Client: The target is a RICIN domain-containing protein from Halobacteria, possibly a single domain of it.

Target sequence: MSEGTYRLTNANSGKFLEVANADTSDGANVRQYADTGHPCQEWDVSANGDGTYTFTNANSGKFLEVAGAGTSDGDNVRQYADTGSPCQDWIVLDNGDGTVSLENANSGKVAEVYEASTADGANVVQWSSNGGAWQRWNLQQI

Starting minibinder: MKAFLERLKEYIKNNDLTEKQIISYRIFLFKQLKKYPGDDEIRAVLFEIFYILRQKEKAIKAAQ

Computed backbone of the complex, before any changes:
């Protein structure tokens, strides 16, 4: 995966991975939402050199993470300051169909839109990989 | 394993590292994380080392 700034759309809903309400605070939630054009829907992707990547929100500078370094299905995905924790490290899995899955390096689980929702504001969590479209993302380098 | 990781943590904390060394340590740490998924004590030390390696990496980048 090339480093750079990306917008990510869920393959099920077509909606964008964003930090809710353009919030800049630690712990602010990550969700899907319709295209707003706001930088809270843009992610700077950086390679760690070991096959993992960090995703930092272009609006806040904060890192995409699984809250509390959780390892369970349904654990929340949020933004947080750089802690160096492996819960802020992601493996980008090529699905072979033009989409990717985002595997959390701490848990081995993938980022998904909760319950396969297509709604604006639907939450993003980690879950065991199951091949569903709501666990797949389109990358758009900008 | 915990005692070894505590010693490794102190070594890393007290020494300058190259980017290649940081990558090698990160690969090792991920292997341990997979090997001990339910061991909270080992995982806590691993997370401390990840944090220190991140600070070392940031310091290298800032000097470039």
């Amino acid at each position: 995966m090339s480093e750079g700034t990306y917008r990510l759309t869920n393959a099920n809903s077509g909606k964008f991975l964003e930090v809710a309400n353009a919030d800049t605070s630690d712990g602010a939630n990550v969700r899907q939402y319709a295209d707003t054009g706001h930088p809270c829907q843009e992610w700077d992707v950086s390679a760690n050199g070991d096959g993992t990547y960090t995703f930092t929100n272009a609006n806040s500078g904060k890192f995409l993470e699984v809250a509390g370094a959780g390892t369970s299905d349904g654990d929340n995905v949020r933004q947080y300051a750089d802690t160096g924790s492996p819960c802020q490290d992601w493996i980008v899995l090529d699905n072979g169909d033009g989409t990717v899955s985002l595997e959390n390096a701490n848990s081995g689980k993938v980022a998904e839109v909760y319950e396969a929702s297509t709604a604006d504001g639907a939450n993003v969590v980690q879950w065991s990989s199951n091949g569903g479209a709501w666990q797949r993302w389109n990358l758009q380098q900008i | 394993m915990k005692a070894f990781l505590e010693r490794l943590k102190e070594y890393i904390k007290n020494n300058d590292l190259t980017e290649k060394q940081i990558i090698s340590y990160r690969i090792f740490l991920f292997k341990q994380l997979k090997k001990y998924p339910g061991d909270d004590e080992i995982r806590a030390v691993l997370f401390e080392i990840f944090y220190i390696l991140r600070q070392k990496e940031k310091a290298i980048k800032a000097a470039q």

Consultant: All structures and binding effects here are computed, and only experiments could confirm them.

Client: What happens if we change the binder's arginine 43 to valine?

Consultant: That is predicted to be severely damaging. Arg43, on helix 3, hydrogen-bonds to the target's Asn106, whereas the valine candidate has no reliable docked position. Valine's side chain cannot make that bond, which may matter in this particular design. We keep the starting sequence.

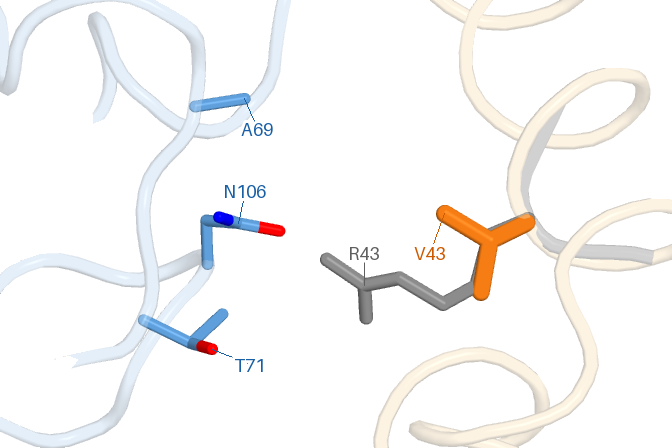
Arginine 43 to valine, overlaid on the earlier pose near Ala69, Thr71 and Asn106, with the old side chain gray, the new one orange and target residues blue. The close-ups each come from a single predicted structure, whose polar contacts are dashed; some don't hold up in repeat predictions, and the text doesn't count them.

Client: How about arginine 54 to lysine?

Consultant: This candidate is expected to be a weaker binder. Arg54, on helix 3, lies against the target's Asp82 and Gly84 and forms a salt bridge with Asp82. With lysine, the binder's placement becomes uncertain. The charge is unchanged, so arginine's broad, flat tip probably matters too. Arginine stays.

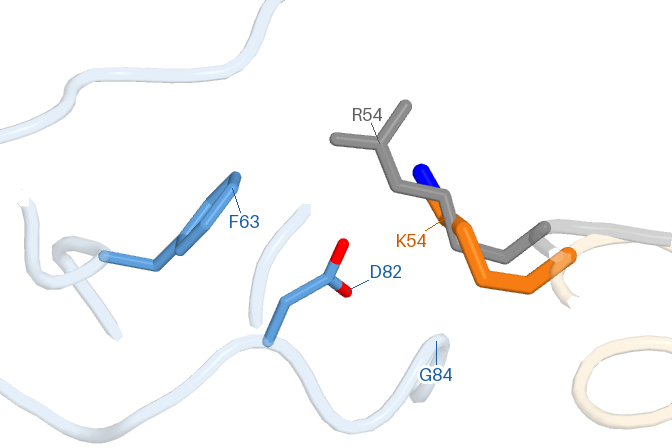
Arginine 54 to lysine, with the target's Phe63, Asp82 and Gly84.

Client: And leucine 5 to phenylalanine together with lysine 35 to glutamate?

Consultant: The modelled interface improves, making this the current lead. Neither position, on helices 1 and 2 respectively, holds a steady contact with the target before or after, although the binder's Phe47 now also meets the target's Asn106. The effect may be indirect, and neither replacement can be credited alone.

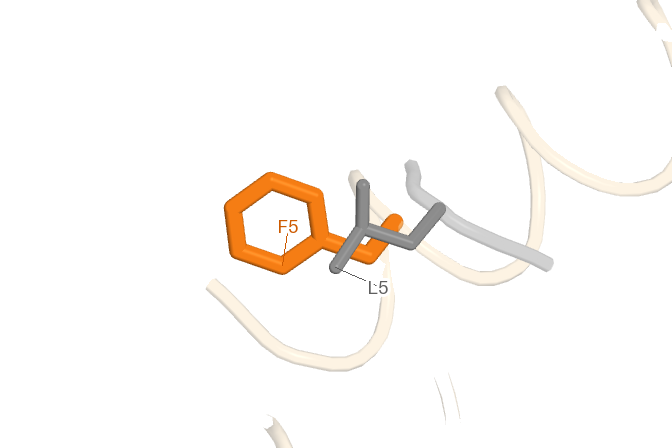
Leucine 5 to phenylalanine, with no target residue close enough to draw.

Client: What about phenylalanine 28 to tyrosine with phenylalanine 30 to leucine?

Consultant: The pair gives a poorer predicted binder and is dropped. Position 28 stays off the interface, but Phe30, also on helix 2, spans the target's Thr52, Pro86, Asp89 and Ala105. Leucine only grazes that patch, and the binder's Arg54 stops packing against the target's Asp82. Losing the broad ring at 30 is the likelier cause, though both replacements come together.

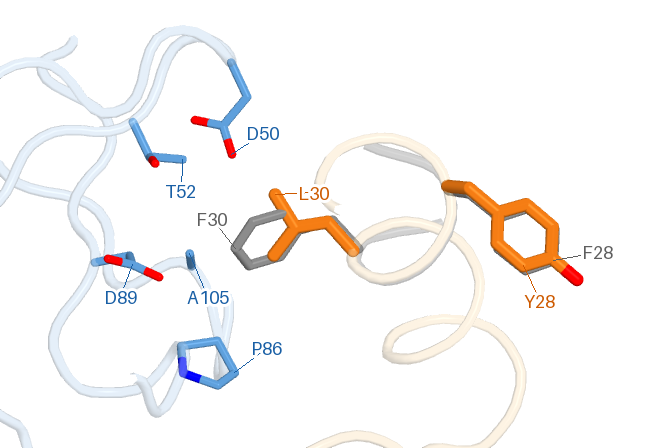
Phenylalanine 30 to leucine and phenylalanine 28 to tyrosine, with the target's Asp50, Thr52, Pro86, Asp89 and Ala105.

Client: Suppose we change glutamate 57 to phenylalanine.

Consultant: That is predicted to be advantageous, and it becomes the current lead. Glu57, on helix 3, has no lasting target contact, while phenylalanine rests on the target's Asn48. The binder's Tyr51 also reaches the target's Thr83, and Arg54 adds a salt bridge to Asp89, although Phe47 leaves Asn106. The ring plausibly extends the contact surface, and shedding a negative charge may suit this aspartate-rich site.

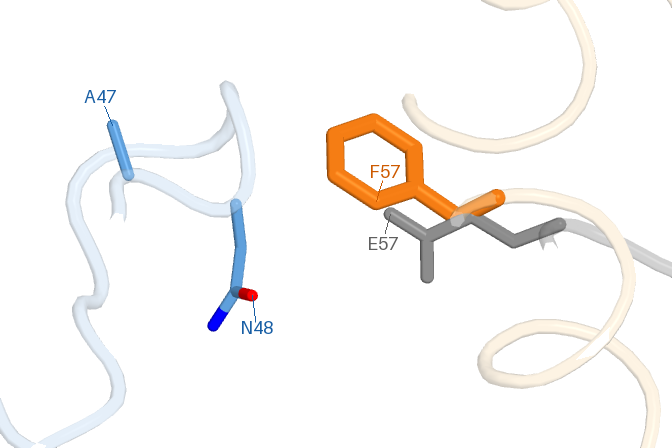
Glutamate 57 to phenylalanine, with the target's Ala47 and Asn48.

Client: Does aspartate 16 to glutamate make a difference?

Consultant: It is predicted to be tolerated, with no clear gain. This binder loop position keeps its charge and has no steady target contact in either form. The current lead stands.

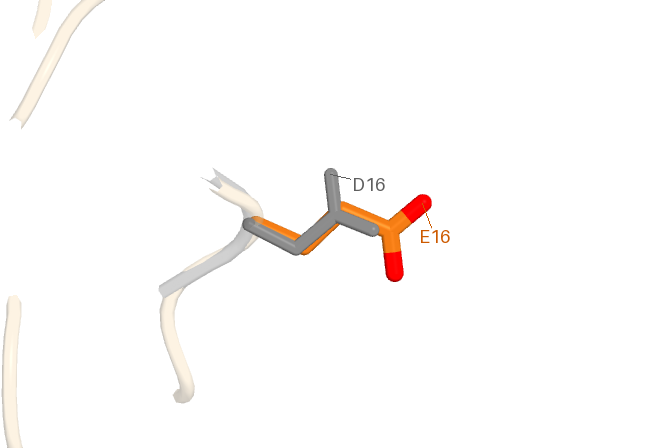
Aspartate 16 to glutamate, with no target residue within drawing range.

Client: What do phenylalanine 30 to isoleucine and phenylalanine 47 to valine do together?

Consultant: The modelled interface deteriorates sharply. Isoleucine merely brushes the target's Asp50 and Thr52, giving up the patch Phe30 covers. On helix 3, Phe47 touches the target's Ala69 and Pro86, but valine retains only Pro86. The binder also loses the Arg54 bridge to Asp89 and the Phe57 contact with Asn48. Its Arg26 gains packing on Asp50, and Arg43 bonds to the Asn106 backbone, evidently without compensating. The smaller side chains probably underfill the interface, in unknown shares, and both rings stay.

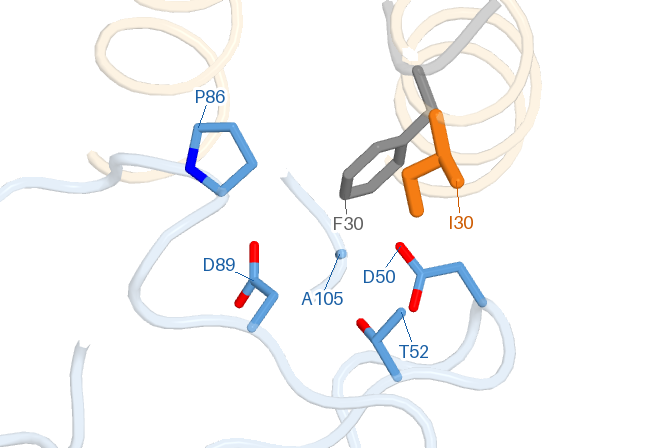
Phenylalanine 30 to isoleucine, with the target's Asp50, Thr52, Pro86, Asp89 and Ala105.

Client: And serine 24 to asparagine?

Consultant: Predicted binding is essentially unchanged. Position 24 is on helix 2, but neither small polar side chain engages the target, so we keep serine.

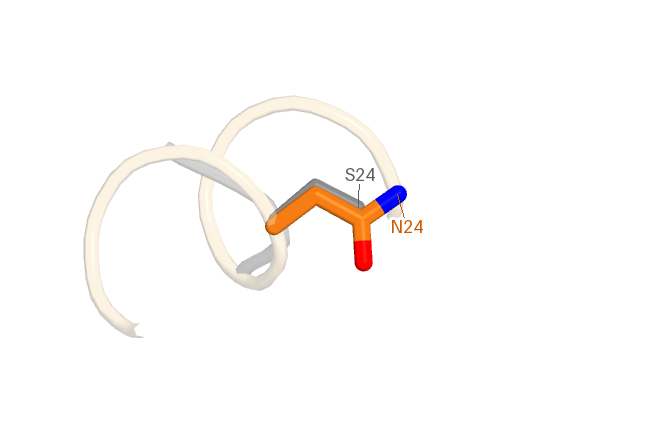
Serine 24 to asparagine, with no target residue near enough to show.

Client: How does leucine 33 to phenylalanine fare?

Consultant: We expect a much weaker binder. Leu33, on helix 2, sits against the target's Pro86, and with phenylalanine no dependable binding pose emerges. A rigid, bulkier ring may not fit where the binder's Phe30, Phe47 and Phe50 already gather around that proline. Leucine stays.

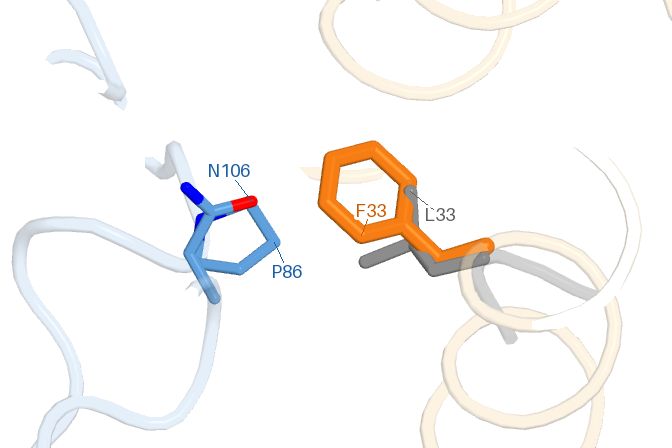
Leucine 33 to phenylalanine, with the target's Pro86 and Asn106.

Client: What if arginine 43 to valine is combined with glutamine 55 to arginine?

Consultant: This candidate is a better predicted binder and takes over as the current lead. Going in, Arg43 only skims the target's Ala69 and Asn106, and Gln55, also on helix 3, skims Asp82. Neither new side chain makes a steady contact, so contacts don't explain the gain.

Val43 is heavily penalized in the starting design, but here the arginine it replaces has no firm hydrogen bond to lose. The earlier gains may make Arg43 dispensable, or Arg55 may compensate by keeping positive charge near an acidic surface. We cannot separate those possibilities.

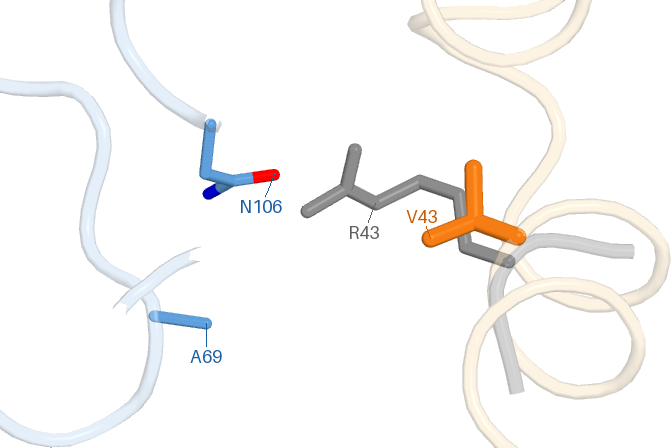
Arginine 43 to valine, with the target's Ala69 and Asn106.

Client: What does serine 24 to asparagine do in this background?

Consultant: Again it is predicted to be tolerated, without benefit. Neither residue settles against the target, and the current lead is retained.

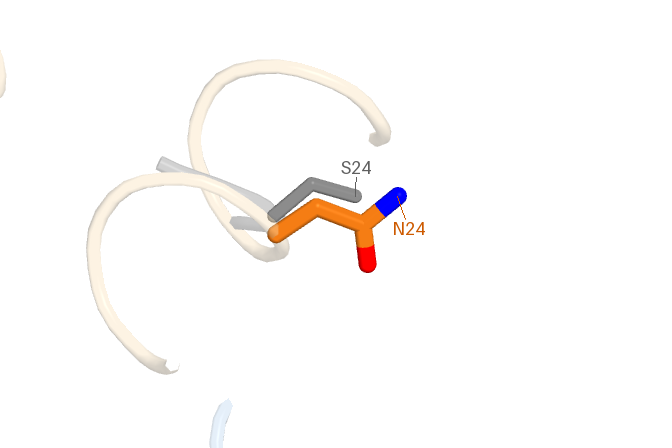
Serine 24 to asparagine, with no target residue in drawing range.

Client: How about phenylalanine 50 to leucine?

Consultant: That replacement is predicted to be highly damaging, so it is set aside. Leucine on helix 3 still touches the target's Pro86, as Phe50 does, but the binder's Phe30 loses the target's Asp89 and Ala105. Aromatic faces pack well against proline rings, and Phe50 may also hold Phe30 in position. Keeping a residue's own contact need not preserve those of its neighbours.

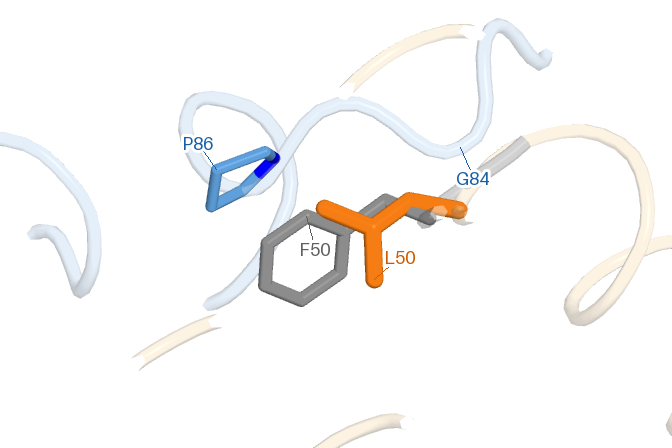
Phenylalanine 50 to leucine, with the target's Gly84 and Pro86.

Client: And isoleucine 23 to lysine plus arginine 54 to histidine?

Consultant: The result is a far poorer predicted binder, with no trustworthy pose, and we discard it. Ile23, on helix 2, normally lies on the target's Gly49 and Asp50, while Arg54 packs on Asp82 and Gly84 and bridges to Asp82 and Asp89. Histidine is shorter and mostly uncharged, so it is unlikely to keep those bridges. Lysine lacks isoleucine's compact nonpolar shape, and either replacement could contribute.

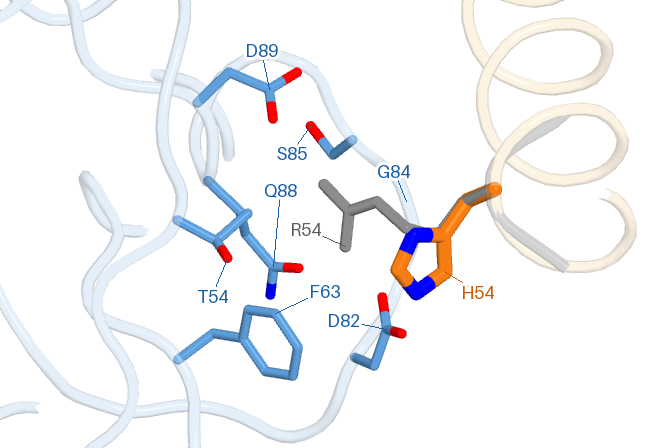
Arginine 54 to histidine, overlaid on the earlier pose, with target residues including Asp82, Gly84 and Asp89.

Client: What about phenylalanine 28 to tyrosine by itself?

Consultant: The modelled interface holds level, and the current lead stays. Neither ring has a steady target contact. This supports the inference that Leu30 accounts for the loss when the two are paired, although the background differs.

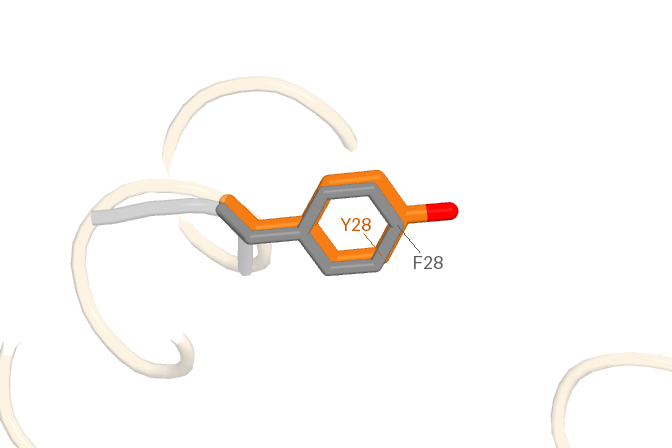
Phenylalanine 28 to tyrosine, with no target residue close enough to appear.

Client: Suppose we change leucine 33 to glutamine.

Consultant: That is expected to be a weaker binder. Glutamine trades leucine's packing on the target's Pro86 for a hydrogen bond to Asn106, and the binder's Phe30 loses the target's Asp89. The bond apparently does not repay the lost packing. Taken with the phenylalanine result, this suggests a preference for a medium-sized nonpolar side chain, and we keep leucine.

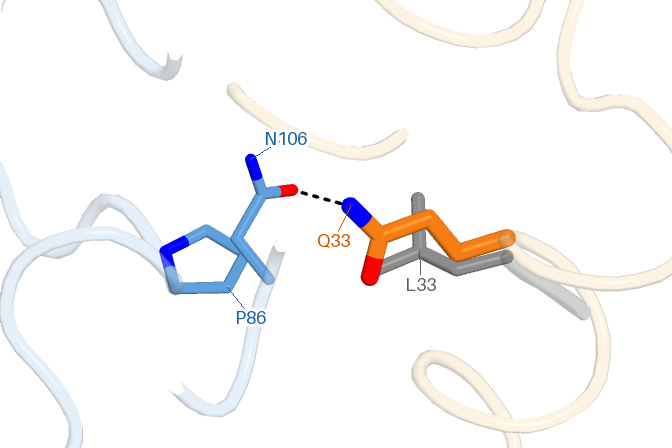
Leucine 33 to glutamine, with the target's Pro86 and Asn106.

Client: What happens with serine 24 to asparagine and phenylalanine 28 to tyrosine together?

Consultant: The combination is predicted to be neutral, like each replacement separately. Both positions remain uninvolved with the target, and neither change is carried forward.

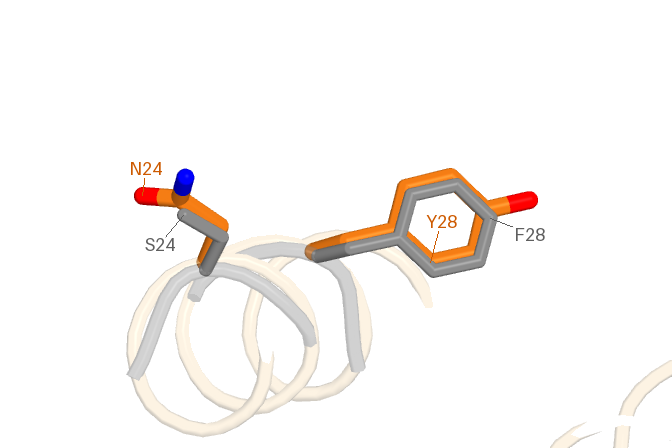
Serine 24 to asparagine and phenylalanine 28 to tyrosine, with no target residue near enough to draw.

Client: And phenylalanine 30 to tyrosine with phenylalanine 50 to tyrosine?

Consultant: Here the modelled interface deteriorates greatly, so both phenylalanines stay. Tyr50 keeps the contact with the target's Pro86, but Tyr30 holds only Ala105, losing Thr52, Pro86 and Asp89. An added hydroxyl needs room and a hydrogen-bond partner, which this cluster may not offer. The visible loss is at position 30, but either tyrosine could cause it.

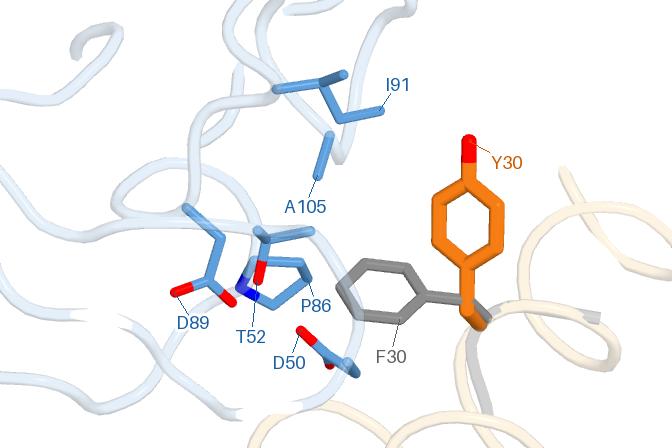
Phenylalanine 30 to tyrosine, with target residues including Thr52, Pro86, Asp89 and Ala105.

Client: How do isoleucine 22 to valine and alanine 44 to lysine fare?

Consultant: They are predicted to be tolerated, leaving the current lead in place. These positions, on helices 2 and 3, make no lasting target contact before or after, which fits the lack of effect.

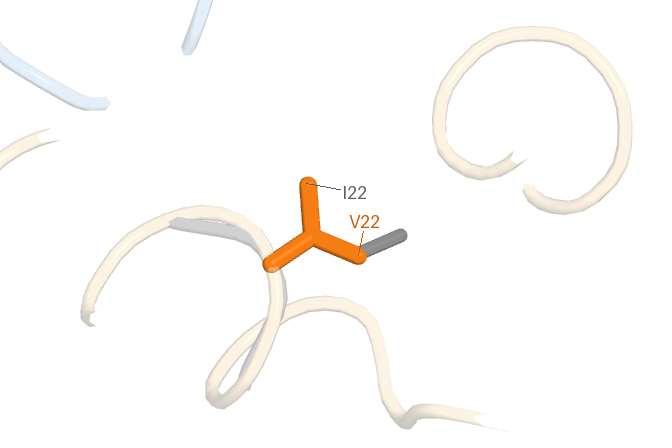
Isoleucine 22 to valine, with no target residue close enough to show.

Client: Which design comes out best overall?

Consultant: The current lead, carrying Phe5, Glu35, Val43, Arg55 and Phe57. It is expected to be a much stronger binder than the starting design, and its interface is modelled with confidence.

Final sequence: MKAFFERLKEYIKNNDLTEKQIISYRIFLFKQLKEYPGDDEIVAVLFEIFYILRRKFKAIKAAQ

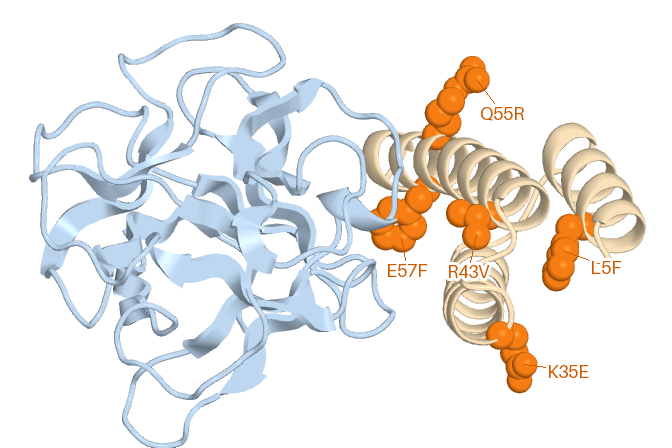
The whole final complex, with the target pale blue, the binder pale orange and side chains that differ from the start as orange spheres.

Client: So what does this target want from a binder?

Consultant: The predictions favor a snug nonpolar cluster around the target's Pro86, supplied by Phe30, Leu33, Phe47 and Phe50 on the binder's helices 2 and 3. The evidence is clearest for Leu33 and Phe50, since positions 30 and 47 change only in pairs.

Around that cluster, they favor positive side chains facing the target's aspartates: Arg54 with Asp82 and Asp89, Arg26 with Asp50 and Asp89, and Lys58 with Asp82. The binder's Phe57 usefully adds a ring against the target's Asn48. Binder residues Ile23 and Ile27 cover the target's Asp50 region and Tyr51 meets Thr83, though these, like Arg26 and Lys58, are not varied alone.

The predictions argue against shrinking the central rings, putting tyrosine at both 30 and 50, making position 33 aromatic or polar, and replacing Arg54, even with lysine. Positions 16, 22, 24, 28 and 44 accept the replacements tried without gain, while Val43 is favored only in the improved background, together with Arg55.